Nanobody variants against an HNH nuclease domain-containing protein

Target, an HNH nuclease domain-containing protein or one domain of it: MNNRKKRDNKLYSVTRKQAYERDNGQCVICGYRAEQCHHIVFRSQGGLSDLRNLACLCMQCHNQAHGVFAKEIRKHLLEEIEKRTDEYEKMQN

Starting nanobody: QLQLVESGGGLVQAGGSMRLSCAASRNIANDQVGWHRQAPGKQRELVAKIYVQFTYYADSVKGRFTISRDNTKNTVYLQMNSLKVEDTAVYYCAATDYRTFEEYWGQGTQVTVSS

The site comprises target Gln60, Cys61, Gln64, Phe69, Glu72, Ile73 and His76 in helices, with Ile29, Cys30 and Val68 in loops. The starting binder meets it mainly through CDR2, with some contact from CDR1. Numbering is sequential along each chain and follows no antibody scheme. All structures here are modeled, so every effect on binding is a prediction and none is a measurement. Each mutant is made from, and compared with, the best binder so far, called the parent sequence.

The first mutant has leucine in place of Gln32, which rests against target Gln64, and serine in place of Tyr51, which hydrogen-bonds to target Gln60 and lies across Gln60, Cys61, Gln64 and Phe69. Following these edits, predicted binding is reduced. The binder has no reliable placement. Serine probably cannot cover the surface the ring covers, though the leucine may also contribute.

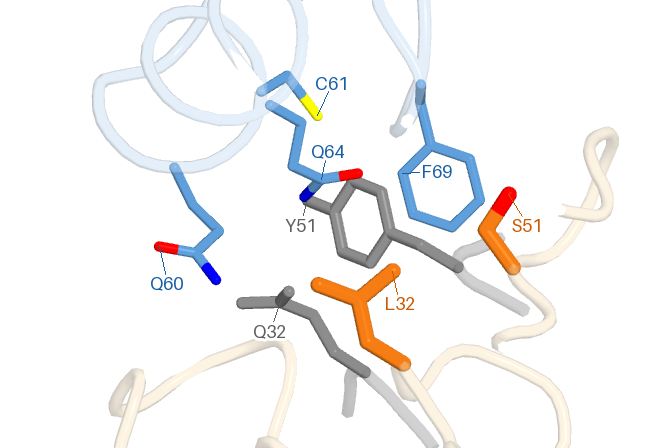
Serine in place of Tyr51 and leucine in place of Gln32 near target Gln60, Cys61, Gln64 and Phe69, with old side chains gray, new ones orange and target residues blue. The close-ups each come from a single predicted structure, whose polar contacts are dashed; the text goes by what most predictions agree on, which may be fewer bonds.

Next come phenylalanine in place of Tyr51, removing the hydroxyl from the ring against target Gln60, and arginine in place of Gln53, which hydrogen-bonds to target His76. Computationally, this binder binds less well than the parent sequence. Its pose is uncertain, so no contacts explain the result.

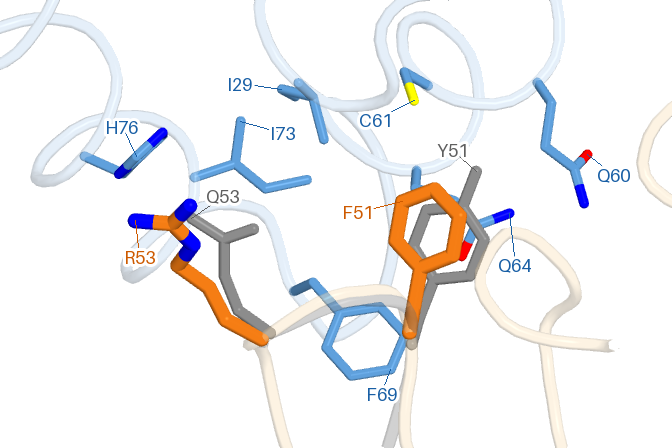
Phenylalanine in place of Tyr51 and arginine in place of Gln53, near target Gln60, Phe69 and His76.

Another mutant has serine in place of Asn30, whose backbone hydrogen-bonds to target Gln60, and alanine in place of Tyr51, which also bonds to Gln60. Should these edits be made, recognition of the target is expected to deteriorate. No dependable pose emerges. A backbone bond need not depend on the side chain, so the missing ring is a plausible cause, though not an isolated one.

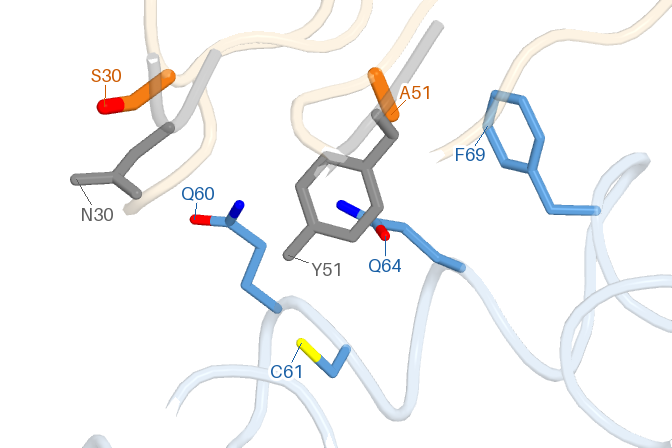
Alanine in place of Tyr51 and serine in place of Asn30, near target Gln60, Cys61, Gln64 and Phe69.

Phenylalanine in place of Tyr51 is now paired with serine in place of Tyr98, a CDR3 residue that grazes target Gln60. Following these edits, predicted binding is about the same, and the parent sequence stays. Phe51 keeps the ring's packing without the hydrogen bond, Ser98 brushes target Tyr32 and Gln60, and binder Phe101 settles against Gln60. The ring at position 51 seems to matter more than its hydroxyl.

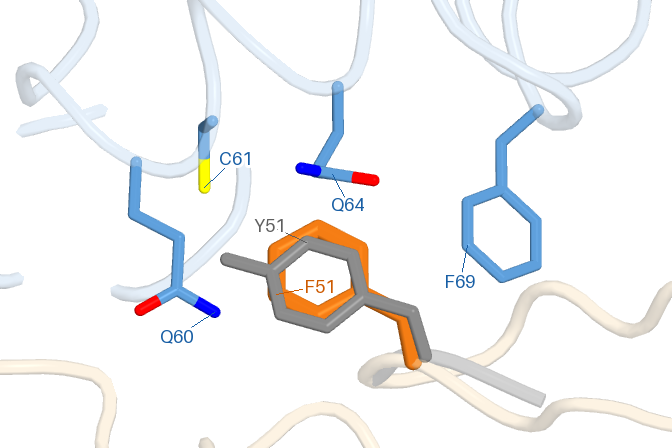
Phenylalanine in place of Tyr51, beside target Gln60, Cys61, Gln64 and Phe69.

The next mutant combines arginine in place of Gln53, the partner of target His76, with serine in place of Tyr98, at the edge of target Gln60. Computationally, it binds comparably to the parent sequence, which is retained. Arg53 still hydrogen-bonds to His76, and binder Thr55 gains a backbone hydrogen bond to target Glu72. Either long polar side chain can apparently serve the histidine.

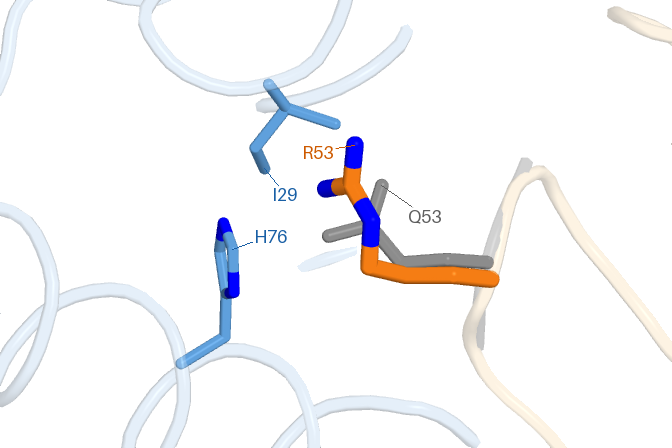
Arginine in place of Gln53, beside target Ile29 and His76.

Tyrosine goes in place of Gln32, which leans on target Gln64, and in place of Phe101, which skims target Gln60. Should both edits be made, recognition is predicted to deteriorate. The binder cannot be placed with confidence. A bulky ring may crowd Gln64, but the two edits cannot be separated.

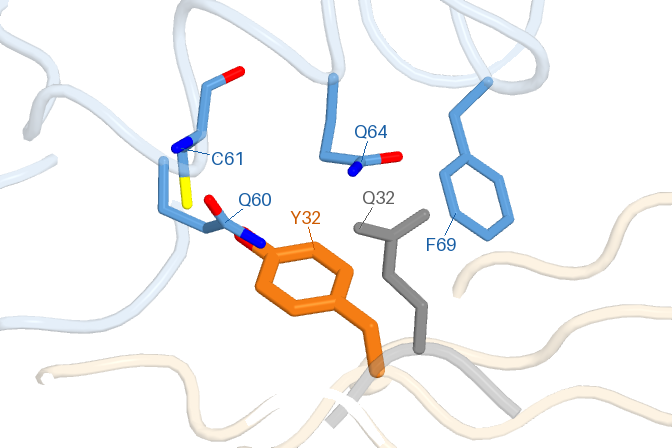
Tyrosine in place of binder Gln32, near target Gln60, Cys61, Gln64 and Phe69.

Phenylalanine in place of Lys49, which lies against target Phe69, comes with methionine in place of Phe101, lightly touching target Gln60. Following these edits, predicted binding is greatly reduced. There is no trustworthy pose to inspect. Possibly lysine's slim, flexible chain fits beside Phe69 where a rigid ring does not.

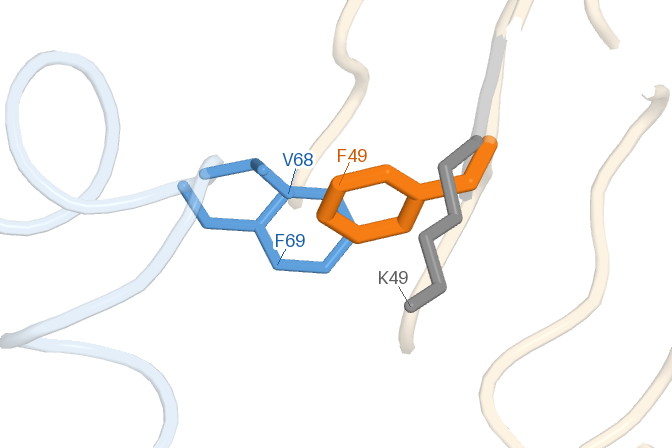
Phenylalanine in place of Lys49, overlaid on the parent sequence's pose beside target Val68 and Phe69.

A further mutant has aspartate in place of Gln32, which contacts target Gln64 without a hydrogen bond, and serine in place of Tyr98, marginal to target Gln60. Computationally, it binds better than the parent sequence and replaces it, carrying both edits forward. Asp32 packs against Gln64 and hydrogen-bonds to it. Binder Thr55 gains a backbone bond to target Glu72, and binder Phe101 closes on target Gln60, while binder Tyr51 loses its bond to Gln60. A short carboxylate is a good acceptor for a glutamine amide, which may explain the gain. Ser98 gives no gain in its earlier pairings, but neither edit is tested alone.

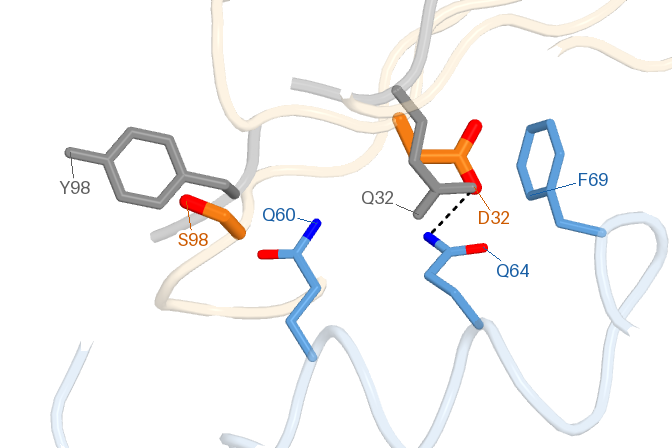
Aspartate in place of Gln32 and serine in place of Tyr98, near target Gln60, Gln64 and Phe69.

Methionine is put in place of Phe54, which nestles among target Ile29, Phe69, Glu72, Ile73 and His76, and alanine in place of Phe101, now against target Gln60. Should these edits be made, recognition is expected to deteriorate sharply. The pose becomes unreliable. That largely hydrophobic patch probably suits a flat ring better than a flexible chain, although the alanine may share the cost.

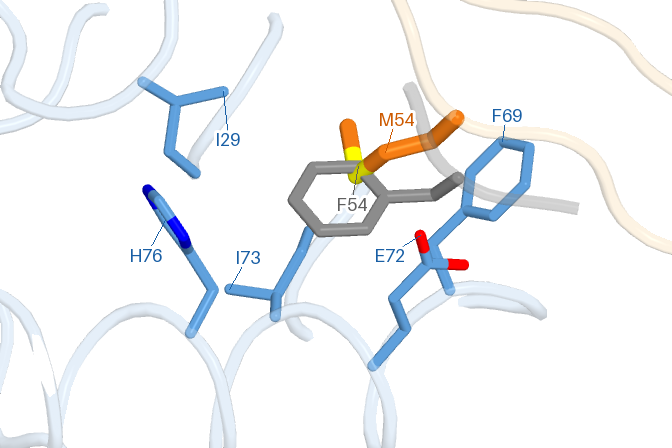
Methionine in place of Phe54, among target Ile29, Phe69, Glu72, Ile73 and His76.

The next mutant has glutamate in place of both Asp32, bonded to target Gln64, and Thr55, whose backbone bonds to target Glu72. Following these edits, modeled binding is reduced. Glu32 keeps the hydrogen bond but loses the packing, and Glu55 only brushes target Phe69 and Glu72. The longer acid may fit less snugly at position 32, and a negative charge near Glu72 may be unwelcome.

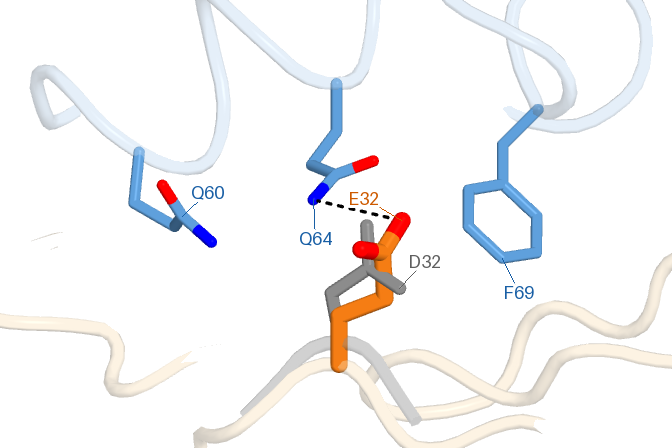
Glutamate in place of Asp32, near target Gln60, Gln64 and Phe69.

Asparagine in place of Tyr51, which covers target Gln60, Cys61, Gln64 and Phe69, accompanies phenylalanine in place of Thr55, the partner of target Glu72. Computationally, this binder compares unfavorably with the parent sequence. Asn51 bonds to Gln64 and still meets Phe69 but leaves Gln60 and Cys61, while Phe55 lacks the backbone bond. Binder Asp32 and Phe101 lose their packing, and binder Lys62 approaches the like charge of target Lys71. The new hydrogen bond seems too little to offset these changes.

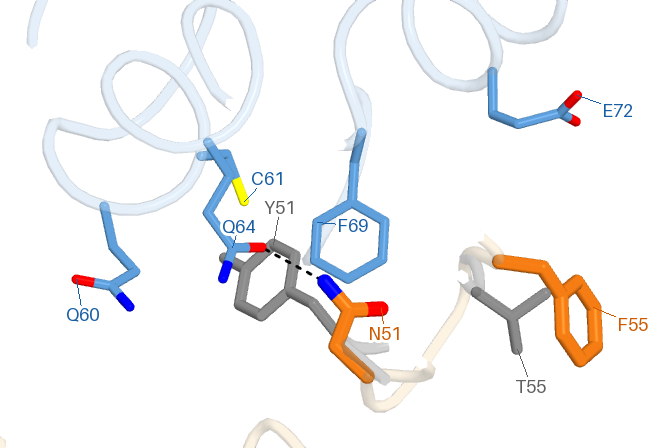
Asparagine in place of Tyr51 and phenylalanine in place of Thr55, near target Gln64, Phe69 and Glu72.

Leucine goes in place of Val52, which presses on target Ile29, and valine in place of Phe101, which presses on target Gln60. Should these edits be made, recognition is predicted to improve greatly, and this mutant becomes the parent sequence. Leu52 lightly touches target Ile29, Cys30 and Cys61, while Val101 makes no lasting contact. Such sparse contacts do not explain so large a gain, and either edit could be responsible.

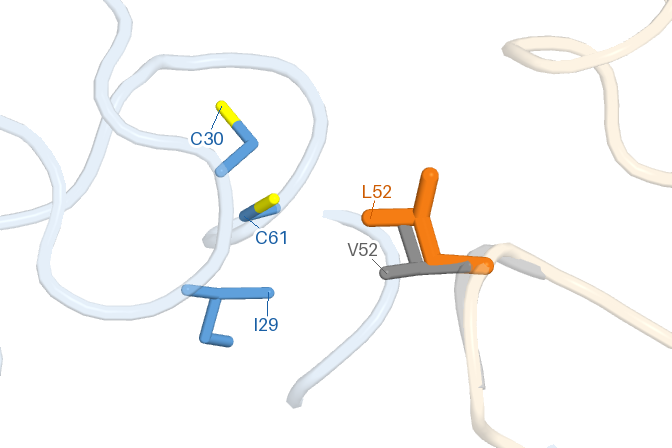
Leucine in place of Val52, beside target Ile29, Cys30 and Cys61.

Glutamate in place of Asp32, still bonded to target Gln64, is now joined by phenylalanine in place of Tyr51, which spans target Gln60, Cys61, Gln64 and Phe69. Following these edits, predicted binding is reduced. Phe51 packs as tyrosine does, but Glu32 gives up the Gln64 bond and lies against Phe69. Both mutants with Glu32 fare worse, suggesting that aspartate's shorter reach fits better.

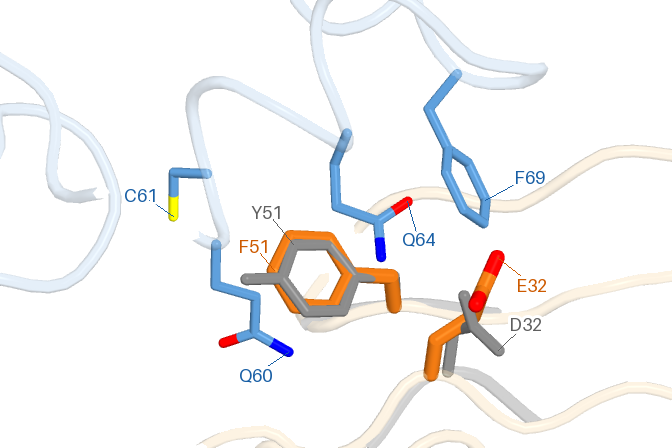
Phenylalanine in place of Tyr51 and glutamate in place of Asp32, near target Gln60, Cys61, Gln64 and Phe69.

Another mutant has isoleucine in place of Lys49, beside target Phe69, and tryptophan in place of Tyr56, which rests on target Val68 and Phe69. Computationally, it binds far less well than the parent sequence. Both new residues keep the same partners, so the contacts leave the drop unexplained. Shape or the lysine's charge may matter more here than added hydrophobicity.

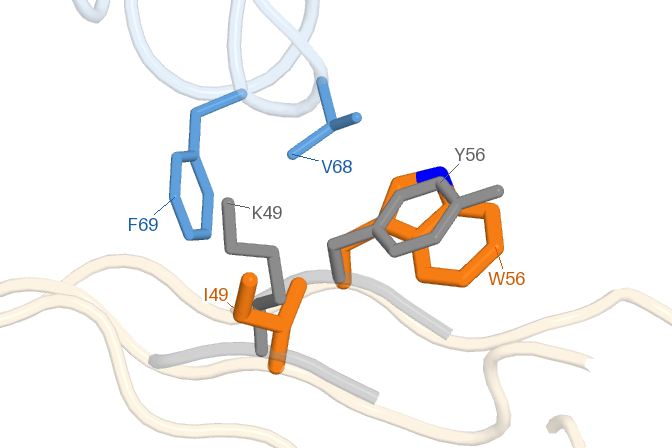
Tryptophan in place of Tyr56 and isoleucine in place of Lys49, beside target Val68 and Phe69.

A hydroxyl then moves between rings, with phenylalanine in place of Tyr51, over target Gln60 and its neighbors, and tyrosine in place of Phe54, in the patch that includes target Ile29. Should these edits be made, recognition is expected to deteriorate severely. Phe51 retains its packing, while Tyr54 keeps target Phe69, Glu72, Ile73 and His76 but loses Ile29. A polar hydroxyl may be ill suited beside that isoleucine, though a cost from Phe51 cannot be excluded.

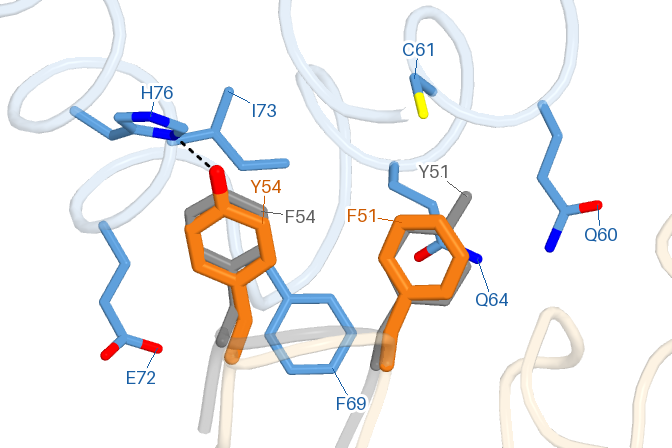
Tyrosine in place of Phe54 and phenylalanine in place of Tyr51, near target Gln64, Phe69, Ile73 and His76.

Alanine in place of Thr55, now only grazing target Phe69 and Glu72, comes with glutamine in place of Tyr56, which covers target Val68 and Phe69. Following these edits, predicted binding is greatly reduced. Ala55 remains peripheral. Gln56 keeps both neighbors and hydrogen-bonds to the Val68 backbone, but binder Asp32 loses its bond to target Gln64. That loss and the missing aromatic face plausibly outweigh the new bond.

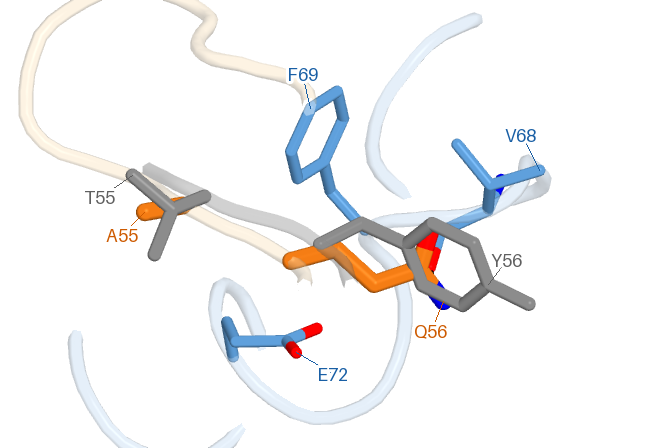
Glutamine in place of Tyr56 and alanine in place of Thr55, near target Val68, Phe69 and Glu72.

Tryptophan in place of Tyr51, on target Gln60, Cys61, Gln64 and Phe69, is paired with arginine in place of Gln53, now just brushing target Ile29 and His76. Computationally, this binder compares unfavorably with the parent sequence. Trp51 trades Gln60 for target Ile73. Arg53 packs against His76 and hydrogen-bonds to it and to the Ile29 backbone, yet binder Phe54 loses its packing on Ile29. The larger side chains may be nudging Phe54 out of position.

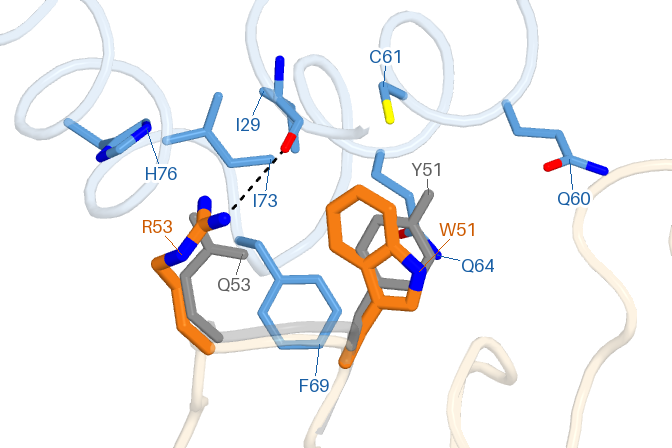
Tryptophan in place of Tyr51 and arginine in place of Gln53, near target Ile29, Gln60, Ile73 and His76.

The best design overall has aspartate in place of Gln32, leucine in place of Val52, serine in place of Tyr98 and valine in place of Phe101. It is predicted to bind far better than the starting nanobody, with moderate confidence in the modeled interface.

Its sequence: QLQLVESGGGLVQAGGSMRLSCAASRNIANDDVGWHRQAPGKQRELVAKIYLQFTYYADSVKGRFTISRDNTKNTVYLQMNSLKVEDTAVYYCAATDSRTVEEYWGQGTQVTVSS

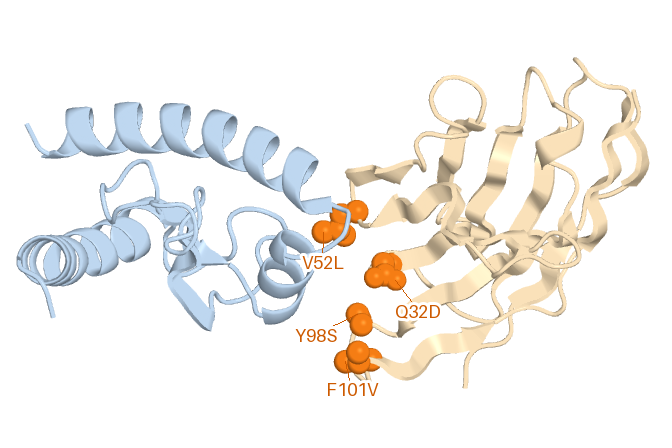
The final complex, with the target pale blue, the binder pale orange and side chains that differ from the start as orange spheres.

Against this target, the predictions favor a CDR2 surface gathered around target Phe69. Binder position 51 suits a tyrosine-sized ring across target Gln60, Cys61 and Gln64, and position 54 a phenylalanine that reaches target Ile29 as well as Glu72, Ile73 and His76. Binder Tyr56 covers target Val68 and Phe69, with binder Lys49 also against Phe69. In CDR1, the favored design keeps the Asn30 backbone bond to target Gln60 and has a short acceptor, Asp32, for target Gln64. Binder Leu52 and Val101 are favored as a pair, while Arg53 and Ser98 together appear tolerated.

Because every edit comes in a pair, the warnings are inferences. The predictions disfavor binders that remove or enlarge the ring at 51, put leucine, tyrosine or glutamate at 32, or replace Thr55, and the largest losses all involve replacing Lys49, Phe54 or Tyr56. They do not reward extra hydrogen bonds gained at the expense of the aromatic packing.